Minibinder design against a CPSF A subunit C-terminal domain-containing protein

The target is a eukaryotic protein containing the C-terminal domain of the cleavage/polyadenylation specificity factor A subunit. The site is a broad surface of strands, loops and helices, much of it hydrophobic. All structures and binding effects described here are computed predictions, not measurements.

Target sequence: MEKKKLLRKCENKHIPNLIVNIQAMGRRIFVADVQESIYMVRYKKHENQLIIFADDTHPRWITCTSVLDYDTVATADKFGNIGIVRLPPNTTDDVDEDPTGNKSLWDRGLLNGASQKADTIATFHVGETVTWLQKATLIPGGWESLIYTTVSGSVGVLVPFTSHEDHDFFQHLEMHMRSENSPLCGRDHLSFRSYYYPVKNVIDGDLCEQYNSLEPSKQKSIAIDLERTPAEVSKKLEDIRTRYAF

Starting binder: GSRRSRRFFPDDGDDFLLFGSDLKEFIENAIRVARRNAPDLSDDEFDAFARQFLRRLRPILDAARRRR

Here is the predicted structure of the unmutated complex.
Amino acid sequence: MEKKKLLRKCENKHIPNLIVNIQAMGRRIFVADVQESIYMVRYKKHENQLIIFADDTHPRWITCTSVLDYDTVATADKFGNIGIVRLPPNTTDDVDEDPTGNKSLWDRGLLNGASQKADTIATFHVGETVTWLQKATLIPGGWESLIYTTVSGSVGVLVPFTSHEDHDFFQHLEMHMRSENSPLCGRDHLSFRSYYYPVKNVIDGDLCEQYNSLEPSKQKSIAIDLERTPAEVSKKLEDIRTRYAF
Amino acid sequence: GSRRSRRFFPDDGDDFLLFGSDLKEFIENAIRVARRNAPDLSDDEFDAFARQFLRRLRPILDAARRRR
């Protein structure tokens, strides 16, 4: 006997186009459609059913995805955009197959999507094609980060904040650093990103780290506004790299 | 609530800090950080740690090559 036997348990045929990626986490299955972004599917073991209980509010031409947690998925599209979508806290995956009588419309192909929608919580334009996107822990027992790679061989690391205080600190530091770094003639890459695609909830860590290259008087001026010493600012920057091992 | 996986955002935040580099610089920085965080390891223990880091990174690099 050379082959293992696979048995079909159940199916759902309401994903409208081509599936690009599938990832499961517990009872949830996150299905990326090539044109319609993410569908969130619940497997109901007792009923042996796959039920689409939520989807995205926007079409996305997805090339790759990574599930970040039970409620959150990272996506990359063919235009070089990364978008993070999250189910609102009031979302339930314990839905009936036909709680409103819409099943006949679903079966006839007259409805697409779901009534519950995920929100875009973070977004930015990478500036080139993303080749891969993956949640990873780079050291044993370490903290998770989101990693992407690009066609030019670049690696990007997206690090979640551990506290509101850290977010406020780095947000204000980034603001100061934008004031210190004059754009190149006609080529401000940070302004270029926001011009084509609004940056949402992403802070430029590379720009923040340029703090370490400022002259001492500017370092001191910025640190005072952040209610820190220059050494403390540099330490907070170093602590991020230490925590995530990159 | 129900039993769920660990949240990616520890305090239900929605924000990221973004860093970038080329691949060689990324690996070199990560190894340098690991050495600094584990100063008591012998050279052999650190080499084992670095191999674990590269083992975790390798699937990402392999997937990226397949997409090129």

The 68-residue binder has an N-terminal loop, a strand that pairs with the target's backbone, and two helices. Each step edits the reference, meaning the best design so far. All edits are in the binder.

Step 1. F26T and R67E change both helices. Binder F26, in the first, rests against target L138, V155, V157 and F246. Binder R67, in the second, lies on target W132 and hydrogen-bonds to the target backbone at T63. The pair is predicted to hurt binding, and the reference stays. The model cannot place the binder reliably, so the new contacts are unknown. Losing either a large hydrophobic ring or a hydrogen-bond donor could be responsible.

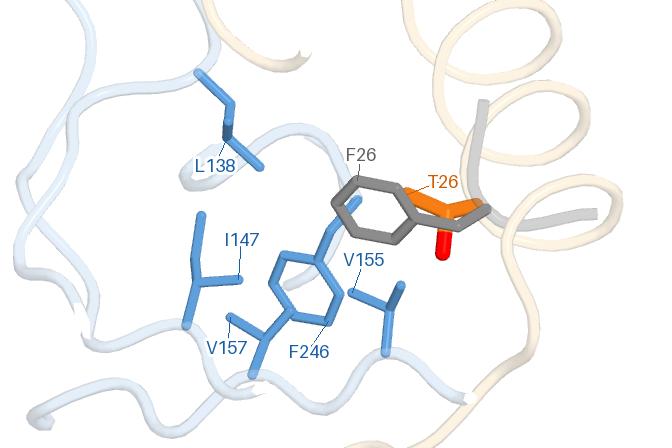
F26T near target L138, V155, V157 and F246, with the old side chain gray, the new one orange and target residues blue. Each close-up shows one of several predicted models, with close polar atoms joined by dashes; the text counts only contacts that most of the models share.

Step 2. L18Y alters a strand residue that sits among target F124, Y148, L158 and V202, while N37D alters a first-helix residue touching target T242. Predicted affinity stands level with the reference, and neither edit is kept. The pose shifts: binder Y18 takes over the contacts that binder L17 had, including target F161, F170 and I240, and binder D37 has no steady partner. The strand apparently slips by one residue, perhaps because tyrosine is too large for the leucine's place.

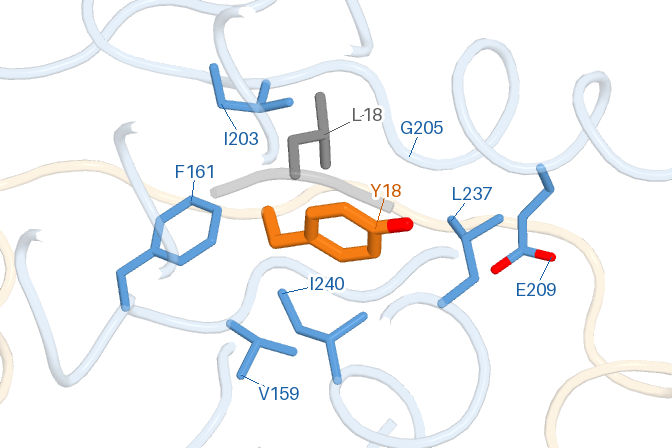
L18Y near target V159, F161, I203 and I240, with the old binder overlaid on the new pose.

Step 3. D15S comes with N37R. Binder D15, just before the strand, touches target F161 and N201 and hydrogen-bonds to target H167; binder N37 touches target T242. The modelled interface is likely better than the reference's, and both edits carry forward. The serine keeps the old contacts and adds a backbone hydrogen bond with target F161, while the arginine still meets target T242. Extended backbone pairing may explain the gain, but neither edit is tested alone.

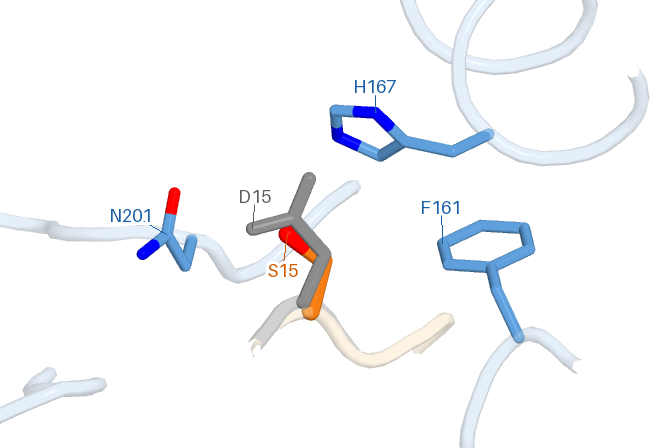
D15S beside target F161, H167 and N201.

Step 4. R3L replaces a loop arginine that forms a salt bridge with target D71, and F53I replaces a second-helix ring resting on target L138. Together they seem binding-neutral in the prediction and are not kept. The leucine finds target M25, and the isoleucine meets target I139. The new nonpolar contacts may compensate for those lost.

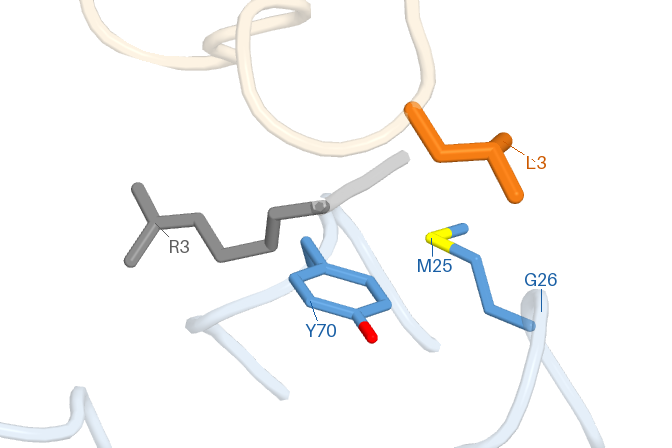
R3L near target M25, G26 and Y70, with the old binder overlaid on the new pose.

Step 5. F8K is paired with I60F. Binder F8, in the loop, nestles among target L68, D69, K135, E144, S145 and P160; binder I60, in the second helix, touches target I147. Computed affinity falls below the reference, so both are dropped. The lysine leaves that pocket and lies near the like charge of target R86. Binder F60 reaches further, to target W132, Q134 and T149, but this probably cannot offset the lost ring and the repulsion.

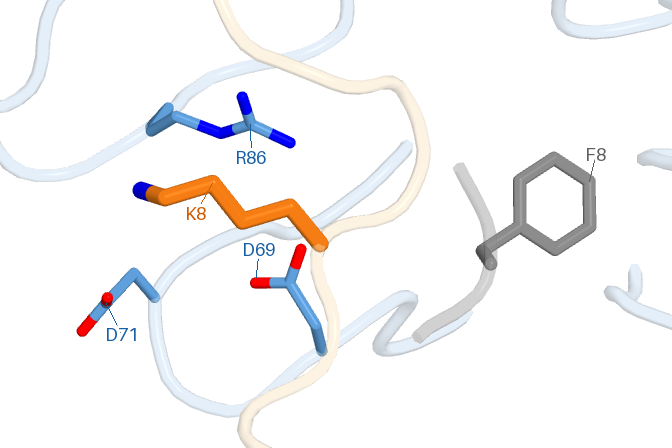
F8K near target D69, D71 and R86, with the old binder overlaid on the new pose.

Step 6. F9Q changes a loop residue lying on target I121 and P160. R56K changes a second-helix residue that touches target L138 and P140 and hydrogen-bonds to the target backbone at T137. The modelled interface is likely worse, and the reference holds. The glutamine retains only target P160, and the lysine only target L138. Reduced hydrophobic cover and loss of the arginine's hydrogen bond are both plausible causes.

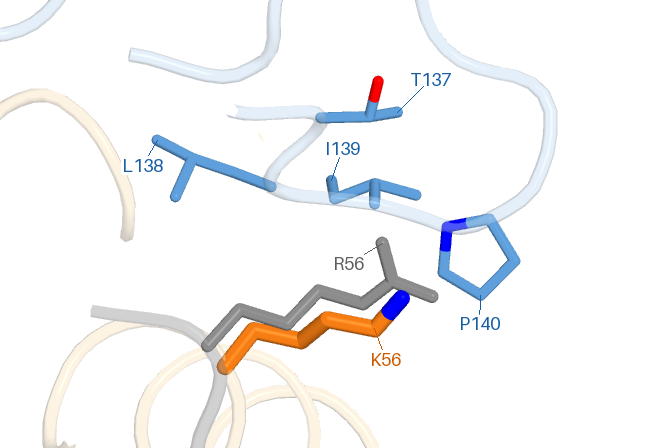
R56K beside target T137, L138, I139 and P140.

Step 7. A64K lengthens a second-helix residue that sits against target W132 and T149. It is predicted to hurt binding and is discarded. The lysine only grazes target G153, and binder R56 loses its hydrogen bond to target T137. A charged side chain probably suits this spot poorly, giving up close contact without finding a partner.

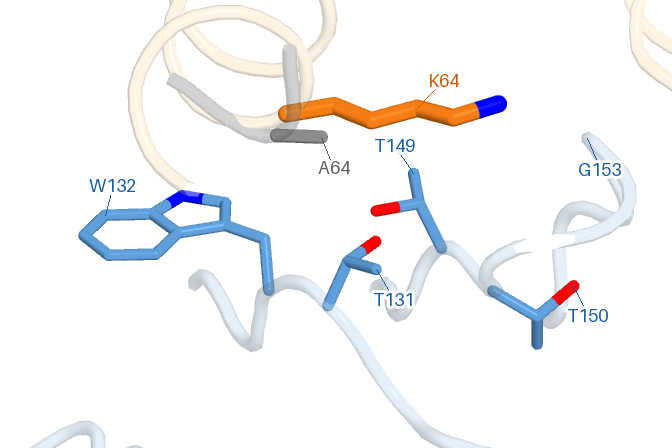
A64K near target W132, T149 and G153.

Step 8. D14A and F49Y are made together. Binder D14, in the loop, touches target I121 and hydrogen-bonds to target N201; binder F49, in the second helix, touches target F246. Expected affinity is level with the reference, which stays. The alanine bonds to target N201 through its backbone but loses target I121, and the tyrosine lies on target I139. Either both edits matter little or their effects cancel.

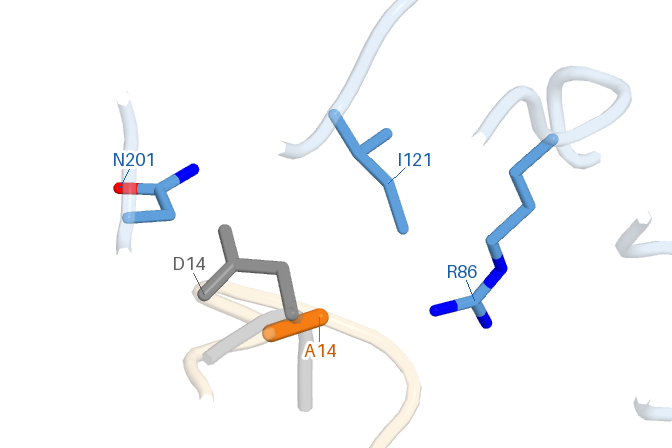
D14A near target R86, I121 and N201.

Step 9. F8I replaces the loop ring in the pocket around target L68, K135 and P160, and F53Y adds a hydroxyl to the ring on target L138. The computed interface is likely worse than the reference's, and neither edit survives. The isoleucine reaches only target K135, while the tyrosine adds contact with target I139 and a hydrogen bond to the target backbone at A245. Together with step 5, this suggests that the pocket prefers an aromatic ring, although both steps include a second edit.

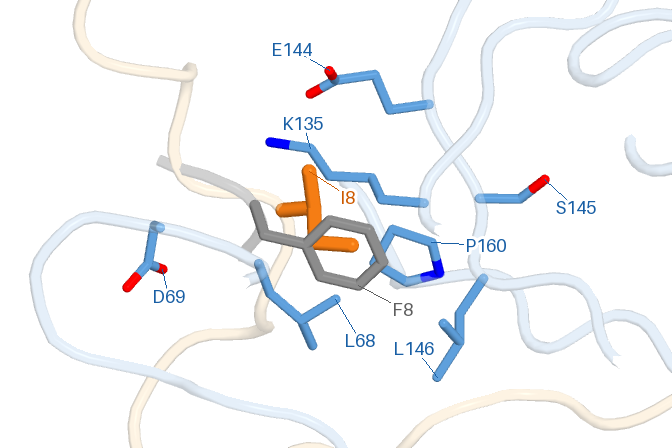
F8I among target L68, D69, K135, E144, S145 and P160.

Step 10. A64F puts a ring in place of the alanine facing target W132 and T149. The prediction is that binding barely changes, and the alanine stays. The phenylalanine touches target T149, G153 and V155, while both it and binder R67 lack the former contact with target W132. This looks like an even trade, and it suggests that bulk alone was not the problem with lysine.

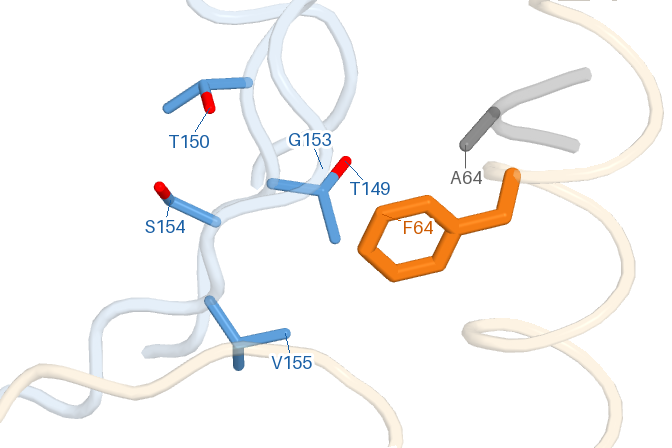
A64F near target T149, G153 and V155, with the old binder overlaid on the new pose.

Step 11. L17M changes the strand residue enclosed by target F161, F170, I203, G205 and I240, while A64G removes the methyl against target W132 and T149. Predicted affinity rises above the reference, and both edits carry forward. The methionine keeps the leucine's contacts and also reaches target C208; the glycine only brushes the surface. The longer, flexible side chain may fill the pocket better, though the glycine could also contribute.

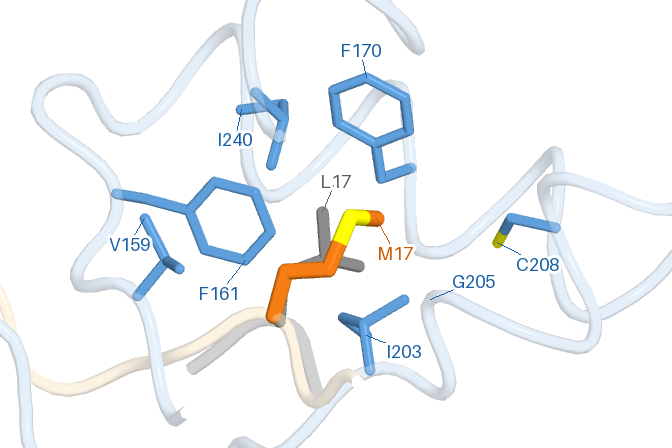
L17M among target F161, F170, I203, C208 and I240.

Step 12. R4E changes a loop residue with no steady target contact, and R36Y changes a first-helix residue that forms a salt bridge with target E238. The modelled interface is likely equal to the reference's, so neither is adopted. The glutamate also finds no partner, and the tyrosine lies against target E238 and T242. Its packing may stand in for the salt bridge.

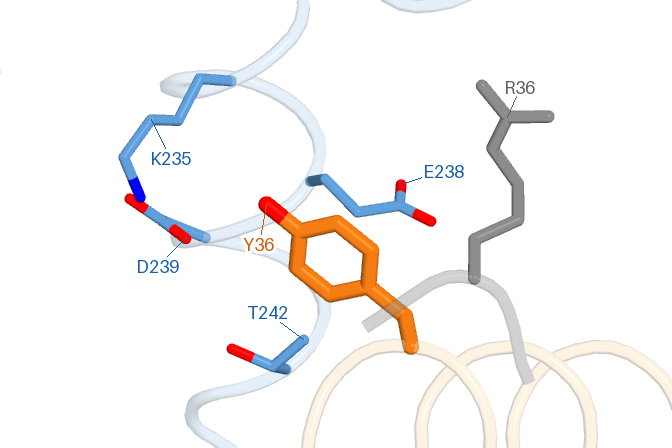
R36Y near target K235, E238, D239 and T242.

Step 13. F49Y is now made alone, at the second-helix ring touching target F246. It is predicted to help binding and carries forward. The tyrosine rests on target I139, with no new hydrogen bond evident, so the contacts do not fully explain the gain. D14A may have masked a benefit in step 8, but the reference has also changed since then.

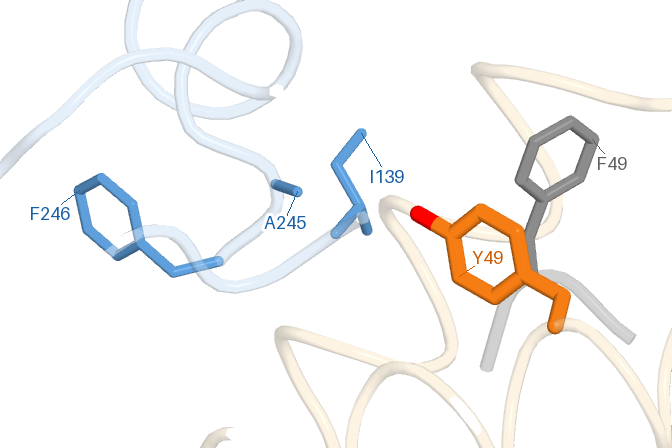
F49Y near target I139, A245 and F246.

Step 14. Y49E swaps that tyrosine on target I139 for an acid. Computed affinity stands below the reference, and the tyrosine is retained. The glutamate touches target F246 instead, and binder Q52 loses contact with target P140. A charged group is probably a poorer match for these nonpolar residues than either aromatic ring.

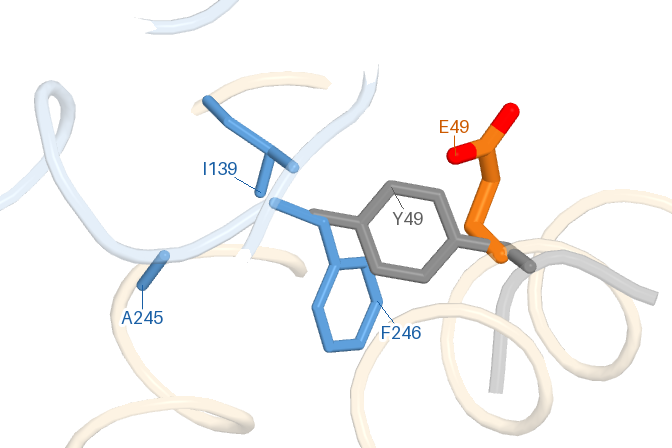
Y49E near target I139, A245 and F246.

Step 15. M17I alters the strand residue whose pocket includes target F170, C208 and I240, and A30D alters a first-helix residue that just grazes target F246. The predicted interface is likely worse than the reference's, and both edits are dropped. The isoleucine, like leucine before it, misses target C208, while the aspartate hydrogen-bonds to target Y244. Shorter reach in the pocket or a charge near a hydrophobic surface could account for the loss.

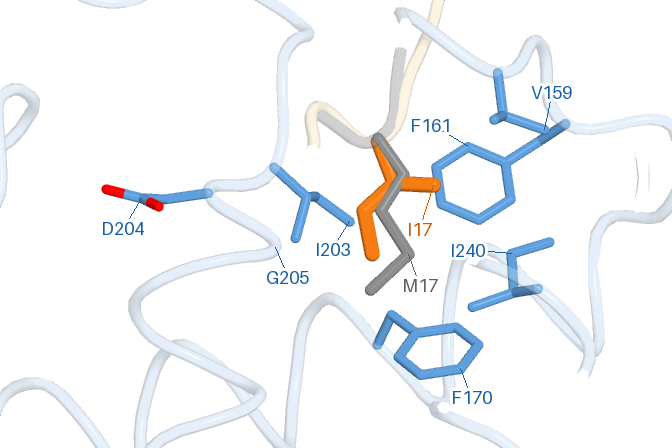
M17I among target F161, F170, I203 and I240.

The best design is the one from step 13, carrying D15S, L17M, N37R, F49Y and A64G. Its interface is modelled with confidence, and it is predicted to bind far better than the starting binder.

Final binder: GSRRSRRFFPDDGDSFMLFGSDLKEFIENAIRVARRRAPDLSDDEFDAYARQFLRRLRPILDAGRRRR

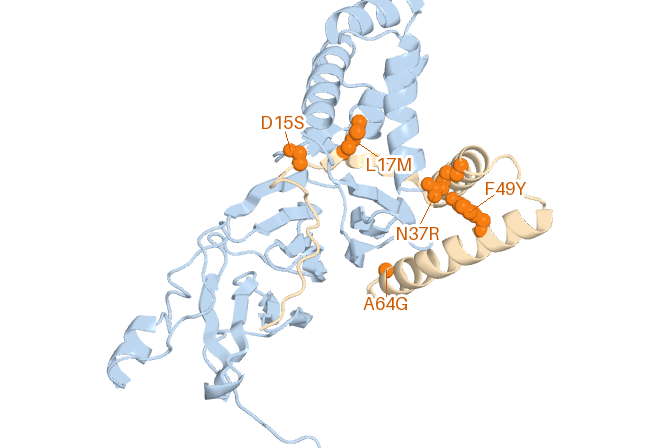
The final complex, with the target pale blue, the binder pale orange and side chains that differ from the start shown as orange spheres.

The predictions favor a binder built around a hydrophobic strand, with binder F16, M17, L18 and F19 pairing with the target backbone at V157, V159, N201, I203 and G205. Methionine at binder position 17 reaches target C208, and serine at binder position 15 accompanies extra backbone pairing, though each arrived with another edit. In the binder's loop, the models favor keeping the rings of F8 and F9 around target P160.

On the binder's helices, they favor F26 against target V155, V157 and F246, Y49 against target I139, and R56 along target L138 to P140. Binder R37 and R67 supply hydrogen bonds to the target backbone at T242 and T63. Binder positions 3, 4 and 36 appear tolerant, and position 64 accepts uncharged residues of quite different sizes. The clearest things to avoid, according to the predictions, are glutamate at binder position 49 and lysine at 64. Paired edits also argue against giving up the binder's rings at positions 8, 9 and 26.